Designing a minibinder against a beta helix protein from Bacteroidales

How does a small protein grip a surface made of short strands and loops? Backbone amides and carbonyls there are already content to bond with water, and oily side chains lie among polar and charged ones, so a binder has to repay the cost of displacing that water. This was the problem posed by our target, a right-handed beta helix domain-containing protein from Bacteroidales.

The target sequence: MLLINSKDAFWNTEHVTVYDSELIGEYLGWHSHNLRLVNCKISSTQPLCYAHDFVMENCVMADDADLCFEYSSINATIKSLVHSVKNSRSGSIMAESYGEIILDENIKAPGNCELRLWDNTTCFNQ

The starting binder, 64 residues long: NEDDVNIRIELDDDEFIELTMRGGVIDVTITSGSSSVEMIFTPRTDEQLLEFLDKLREIFAAVV

The two are predicted to dock like this:
């Protein structure tokens, strides 16, 4: 199994797909385009911010993955608790549960990202 | 087909790096068992190619 351990991994990348790996390190995937994570575990504070057309499929967010997805367009299925989601720009997230959902004045067009739980149609909006 | 480049480097048991080039598109895959990272890029300039190579180097350095 691949273990990817780096600060600022996949910054400004295009068309990267990661399968069945563990990703460790702060600020994962910032400013990425078409980053796709499939069956991965993410251990990163402030992961996947400023991401464009980001996709997660059946991933696990570790306990230290907080303030996730800020300013990102995202389509994600997550098999775990998401500790916190902050100011997601657009798209849809489905997760086991959410610890904290943060929306503040920094997001200019709120309400364009659906945050759902498994077995629910719609739970929250950002 | 005949313009395609495919390079495979065996590292360890079930571990390899594969690089393909088709029509100006570069596809690099690092595989370990069922785990993989695939990077696809179409450089338009020499600067873009160098940036891609730097990102590739960073990914290789991050793989444990």
């Amino acid at each position: 199994m691949l273990l990817i351990n780096s600060k600022d991994a996949f910054w400004n990348t295009e068309h990267v797909t990661v399968y069945d790996s563990e990703l460790i390190g702060e600020y994962l995937g910032w400013h990425s385009h078409n980053l796709r994570l499939v069956n991965c575990k993410i251990s990163s504070t402030q992961p996947l911010c400023y991401a464009h057309d980001f996709v997660m499929e059946n991933c696990v967010m570790a306990d230290d993955a907080d303030l996730c997805f800020e300013y990102s367009s995202i389509n994600a299925t997550i098999k775990s608790l998401v500790h916190s989601v902050k100011n997601s720009r657009s798209g849809s997230i489905m997760a086991e549960s959410y610890g904290e959902i943060i929306l503040d004045e920094n997001i200019k067009a709120p309400g364009n990202c659906e945050l759902r739980l498994w077995d629910n149609t719609t739970c929250f909006n950002q | 087909n005949e313009d395609d480049v495919n390079i495979r480097i065996e590292l360890d048991d079930d571990e390899f790096i594969e690089l393909t080039m088709r029509g100006g598109v570069i596809d690099v895959t690092i595989t370990s068992g069922s785990s993989s990272v695939e990077m696809i890029f179409t450089p338009r300039t020499d600067e873009q190619l160098l940036e891609f190579l730097d990102k590739l180097r960073e990914i290789f350095a991050a793989v444990v």

All structures and outcomes here came from comparing computed predictions, and none was measured.

At the start, the binder's fourth strand paired with the target's backbone at His15, Thr17 and Tyr19. Its helix lay against the target's Phe10, Asn12 and Thr13, and its C-terminal end bonded to the target's Leu3 and Asn5. Each trial made several swaps in the incumbent, the best design so far. Residues belong to the binder unless I call them the target's.

The first trial put lysine in place of Ser35 and leucine in place of Ala62. Predicted affinity was far lower. Ser35, on the fourth strand, had hydrogen-bonded to the backbone of the target's Leu2 and Asp20, while Ala62, in the helix, had paired with the target's Asn5. The variant could not be placed reliably, so crowding at these small residues is only a guess.

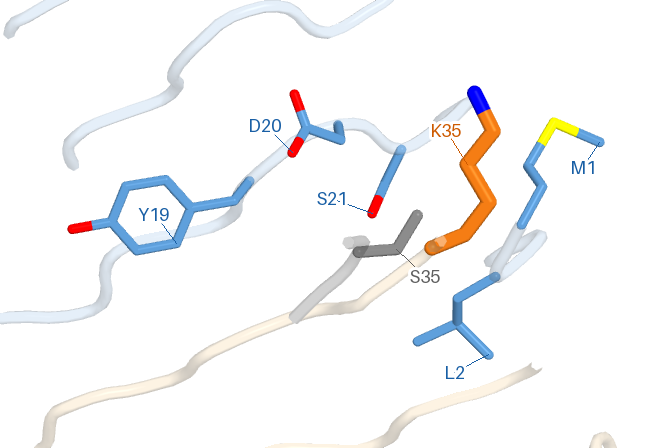
Lysine in place of Ser35 near the target's Met1, Leu2 and Asp20, with the old side chain gray, the new one orange and the target's residues blue. Dashes in these pictures mark polar contacts in a single prediction; a bond that most other predictions lack is treated as absent in the text.

The second trial put leucine in place of Met21, arginine in place of Ser36 and histidine in place of Glu38. It outperformed the start in silico and became the incumbent. Positions 36 and 38 kept their backbone bonds, Arg36 now lay against the target's Tyr19, and Ile30 reached the target's Leu2. Position 21 stayed out of the interface. Arginine can cover an aromatic ring as serine cannot, which may have contributed.

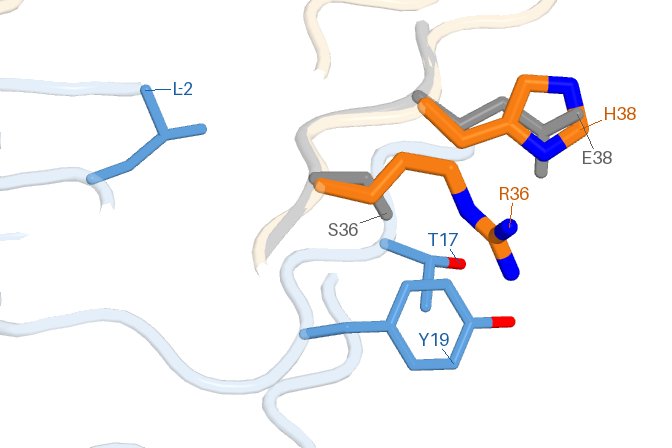
Arginine in place of Ser36 and histidine in place of Glu38, with the target's Leu2, Thr17 and Tyr19.

The third trial put arginine in place of Ile40, glutamine in place of Lys55 and phenylalanine in place of Val63. The calculation strongly disfavored it. Ile40 had paired with the target's His15, Lys55 had bonded to the backbone of the target's Asn12, and Val63 had grazed the target's N-terminal stretch. With no dependable model of the new complex, the contacts could not say which swap mattered.

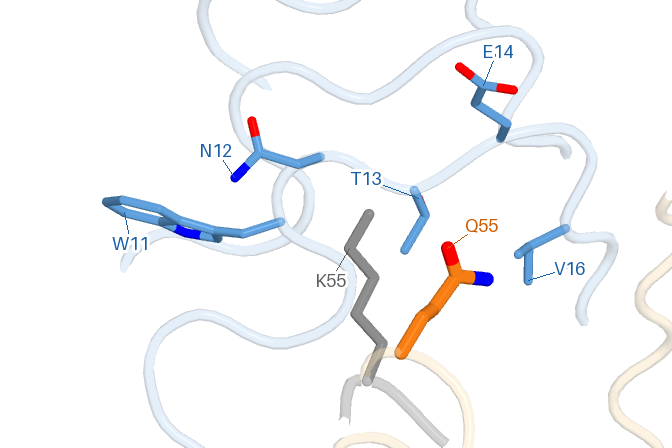
Glutamine in place of Lys55, with the target's Trp11, Asn12 and Thr13.

The fourth trial put lysine in place of Ser32, tyrosine in place of Phe52, glutamine in place of Lys55 and glycine in place of Arg57. Predicted affinity was higher, and all four were carried forward. Phe52, in the helix, had made no lasting contact, whereas Tyr52 hydrogen-bonded to the target's Glu14. A hydroxyl suits a carboxylate, and this perhaps outweighed Gln55 merely brushing the loop that Lys55 had held. Position 32 still touched the target's Leu2, and position 57 remained uninvolved.

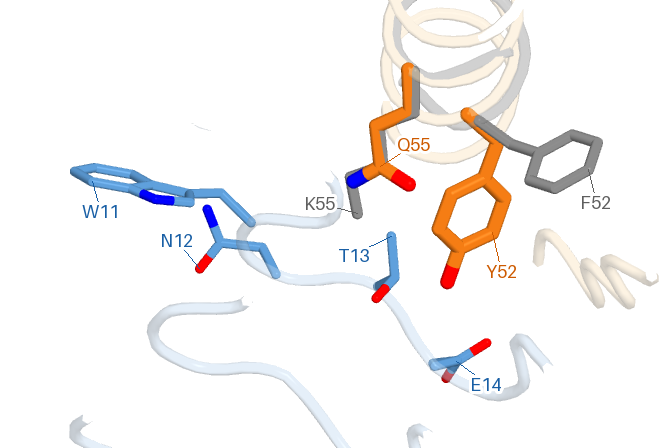
Glutamine in place of Lys55 and tyrosine in place of Phe52, with the target's Trp11 through Glu14.

The fifth trial put tyrosine in place of Ile40 and asparagine in place of both Glu51 and Gln55. It was expected to be a weaker binder. Tyr40 kept its backbone bond and leaned on the target's His15, and Asn55 met the target's Thr13. However, position 51 lost its faint contact, Tyr52 lost its bond to the target's Glu14, and Val37 left the target's Phe10. The shorter side chains may have let the helix settle differently.

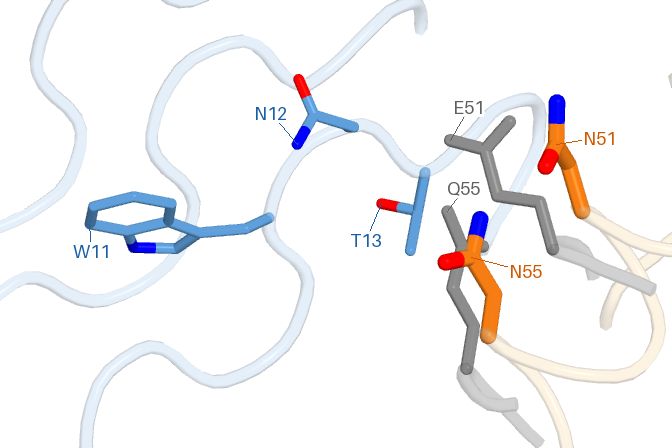
Asparagine in place of Gln55 and of Glu51, with the target's Trp11, Asn12 and Thr13.

The sixth trial put phenylalanine in place of both Ile30 and Val37, lysine in place of Glu51 and asparagine in place of Tyr52. It underperformed badly in silico, with no trustworthy placement. Ile30 had rested on the target's Leu2, and Val37 on the target's Phe10 and Val18. Aromatic rings may have been too bulky there, and asparagine was probably too short to inherit the tyrosine's hydrogen bond.

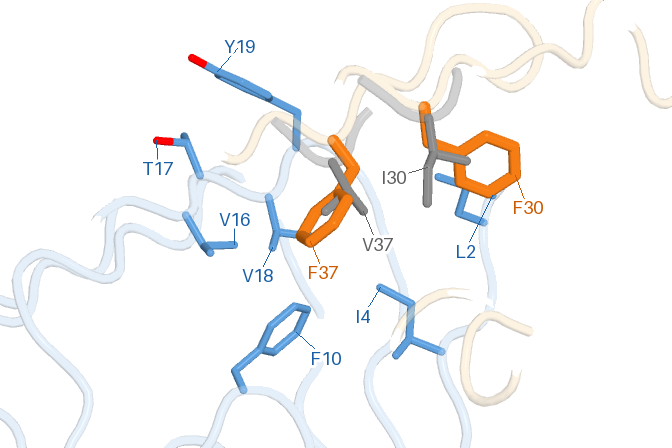
Phenylalanine in place of Val37 and of Ile30, laid onto the earlier design's pose near the target's Leu2, Phe10 and Val18.

The seventh trial put histidine in place of Arg36, lysine in place of Glu51 and glycine in place of Ala62. Predicted affinity was much lower. The contacts did not explain it: the three positions still met the target's Tyr19, Asn12 and Asn5 as before, and Glu58 even gained a hydrogen bond to the target's Ser6. Glycine might have loosened the helix.

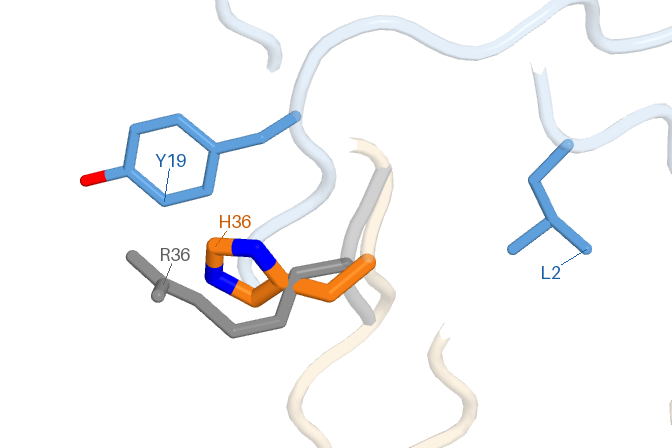
Histidine in place of Arg36, with the target's Leu2 and Tyr19.

The eighth trial put arginine in place of Ser34 and histidine in place of Glu51. It was strongly favored by the calculation and became the incumbent. Glu51 had only skimmed the target's Asn12, but His51 nestled against the target's Trp11 and Asn12 and hydrogen-bonded to their backbone. Phe41 also settled onto the target's Thr13, Glu14 and Val16. Loop position 34 still just grazed the target's Tyr19 and Asp20. Histidine, a flat ring able to donate or accept hydrogen bonds, seemed the likelier contributor, though it was not tested alone.

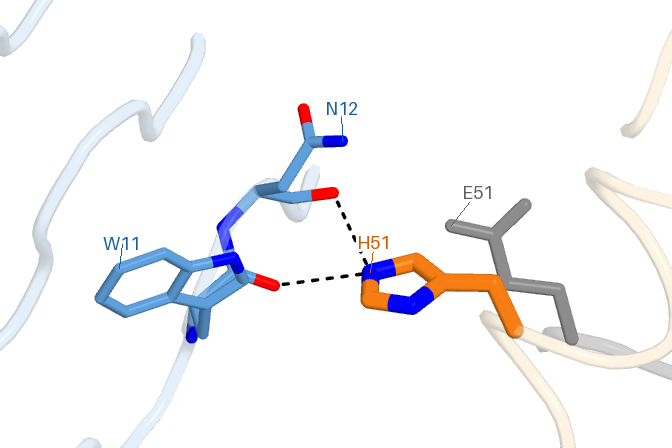
Histidine in place of Glu51, with the target's Trp11 and Asn12.

The ninth trial put phenylalanine in place of Glu2, arginine in place of Ile40 and isoleucine in place of Glu58. Predicted affinity was about the same, so the incumbent stayed. Arg40 kept the backbone bond to the target's His15, position 2 remained out of contact, and Ile58 newly brushed the target's Ser6 and Lys7. Ala62 shifted its packing, and Val64 lost its bond to the target's Leu3. With Arg40 and Gln55 each now tolerated, suspicion for the third trial fell on Phe63.

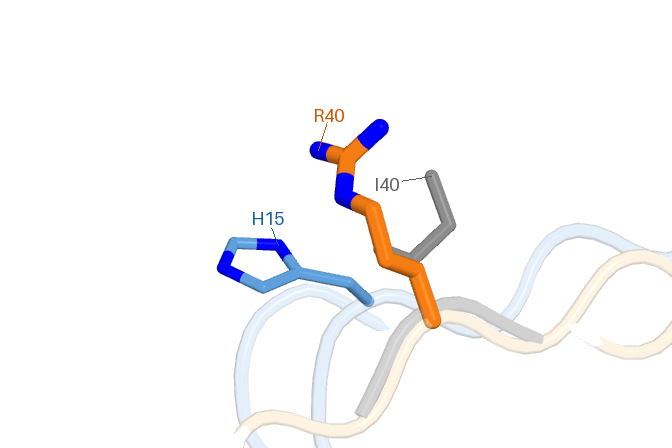
Arginine in place of Ile40, with the target's His15.

The tenth trial put isoleucine in place of Val37, proline in place of Ile40, glutamine in place of Ile59 and alanine in place of Val64. It was expected to be a far weaker binder, and no reliable complex emerged. Val37 and Ile59 had both covered the target's Phe10, while Ile40 and Val64 had supplied backbone bonds. Proline lacks the amide hydrogen used in strand pairing, and glutamine brings polarity to an oily contact, so either could have done harm.

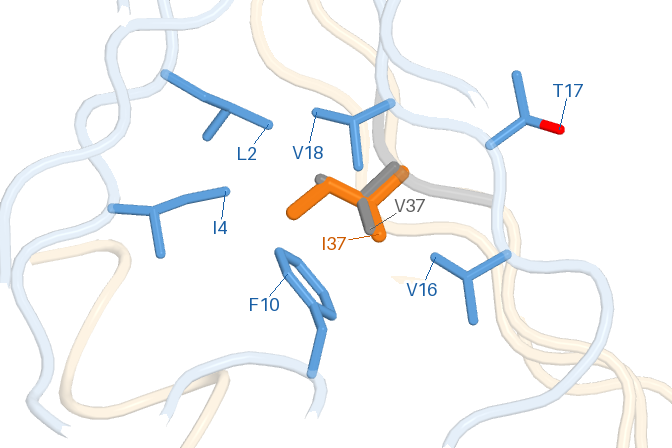
Isoleucine in place of Val37, with the target's Phe10, Val16 and Val18.

The eleventh trial put isoleucine in place of both Arg36 and Val63, and leucine in place of Ala62. The calculation disfavored it heavily. Ile36 preserved the contacts with the target's Tyr19. Leu62, though, gave up the target's Asn5 and Ser6 for its Ile4, and position 63 nearly let go of the target's Leu2. Leucine may have pushed the end of the helix out of position.

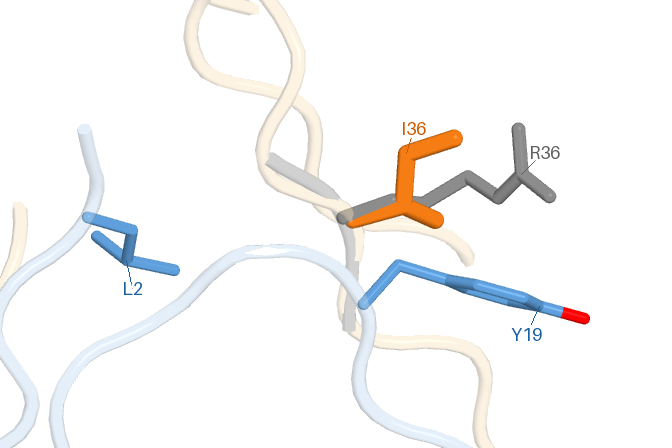
Isoleucine in place of Arg36, with the target's Leu2 and Tyr19.

The twelfth trial put serine in place of Asn6, arginine in place of Ile40 and isoleucine in place of Glu58. It roughly matched the incumbent in silico and was not kept. Position 6 lay outside the interface, Arg40 retained the backbone bond, and Ile58 came lightly against the target's Ser6. Added packing by Gln55, Ala62 and Val64 brought no evident benefit.

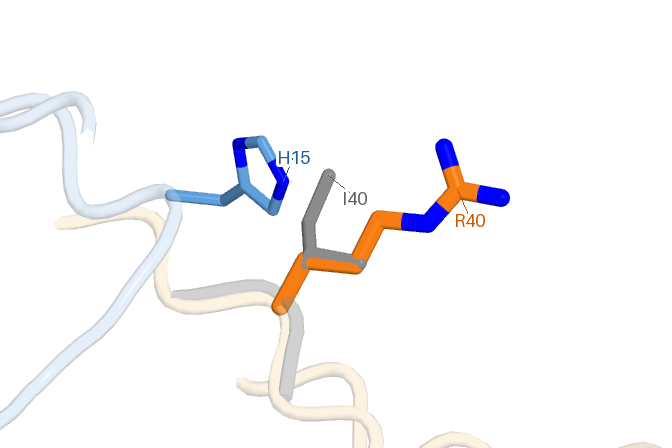
Arginine in place of Ile40, beside the target's His15.

The thirteenth trial put aspartate in place of His38, serine in place of His51, asparagine in place of Tyr52 and leucine in place of Val64. Predicted affinity was lower. Asp38 still paired with the target's Thr17, but Leu64 lost the bond to the target's Leu3. Ser51 and Asn52 no longer engaged the target's Trp11, Asn12 and Glu14, presumably for lack of reach.

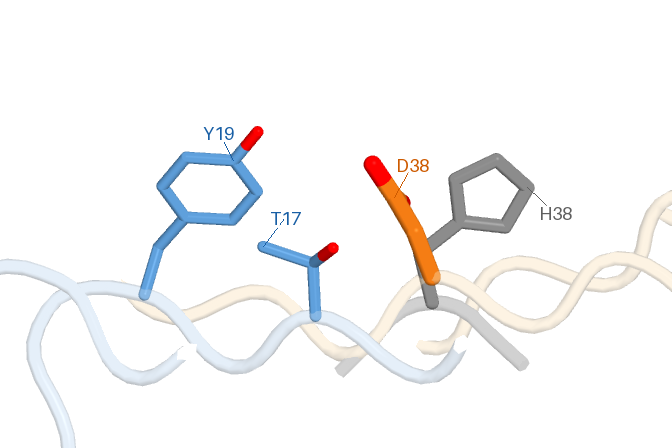
Aspartate in place of His38, with the target's Thr17 and Tyr19.

The fourteenth trial put tryptophan in place of Lys32, valine in place of His38, aspartate in place of Arg44 and asparagine in place of His51. It underperformed by a wide margin in silico. Positions 32 and 38 kept their contacts. Arg44, in a loop, had formed a salt bridge with the target's Glu14, which aspartate could not, and Asn51 fell away from the target's Trp11 and Asn12. Those losses along one target loop plausibly added up.

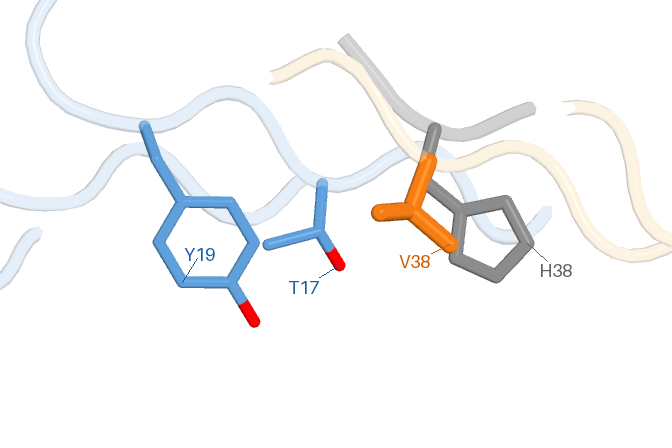
Valine in place of His38, with the target's Thr17 and Tyr19.

The fifteenth trial put aspartate in place of His38 and arginine in place of Ile40. Predicted affinity was essentially unchanged, and the incumbent remained. The bonds to the target's Thr17 and His15 persisted, as one might expect of contacts made through the backbone. This suggested that the thirteenth trial had suffered from swaps other than Asp38.

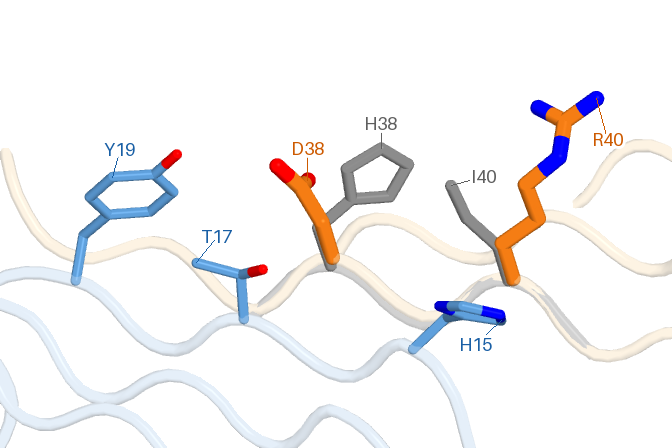
Aspartate in place of His38 and arginine in place of Ile40, with the target's His15, Thr17 and Tyr19.

The sixteenth trial put aspartate in place of Phe41 and glutamine in place of Arg44. It was expected to be a much weaker binder. The ring that had covered the target's Thr13, Glu14 and Val16 gave way to a negative charge close to that same glutamate, and the salt bridge from position 44 vanished. Thr42 lost its bond there too. Repulsion and lost packing probably acted together.

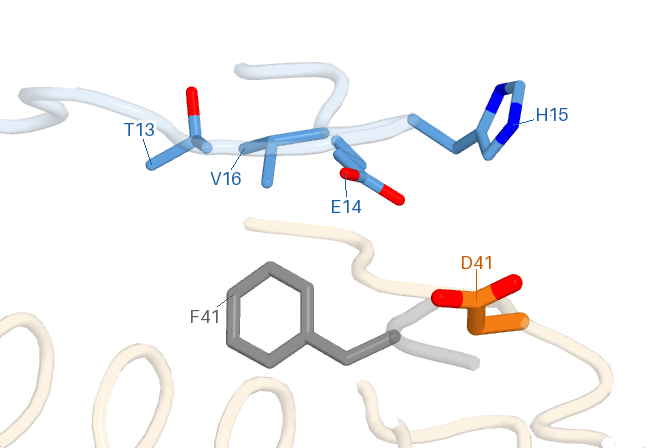
Aspartate in place of Phe41, with the target's Thr13 through Val16.

The best design overall was therefore that of the eighth trial, with a predicted affinity far above the start and a confidently modelled interface. It carried Leu21, Lys32, Arg34, Arg36, His38, His51, Tyr52, Gln55 and Gly57.

Its sequence: NEDDVNIRIELDDDEFIELTLRGGVIDVTITKGRSRVHMIFTPRTDEQLLHYLDQLGEIFAAVV

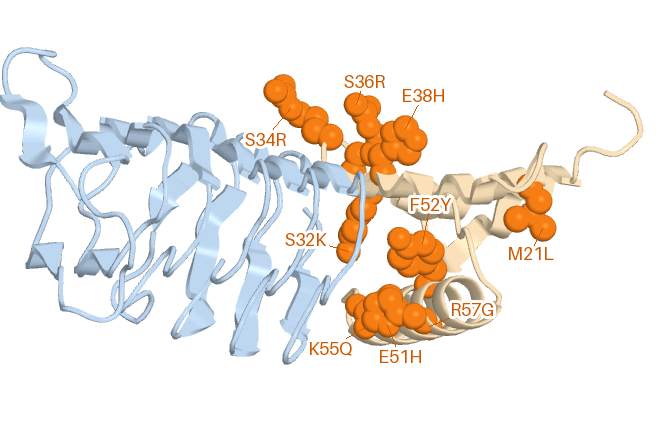
The whole final complex, with the target pale blue, the binder pale orange and the side chains that differ from the start as orange spheres.

So what did this target want? Because swaps came in groups, the answer is an inference. The predictions favored a strand paired through positions 36, 38 and 40, with some freedom of side chain at the latter two. They favored aliphatic residues at 30, 37, 39 and 59 against the target's Leu2, Phe10, Val16 and Val18. Along the target's loop from Trp11 to Glu14, they favored histidine at 51, an aromatic ring at 41, a positive charge at 44 and a long hydrogen-bond donor at 52. They disfavored designs with acids at 41 or 44, short side chains at 51 and 52, proline in the pairing strand, extra bulk at 35, 37 or 63, or either leucine or glycine in place of Ala62.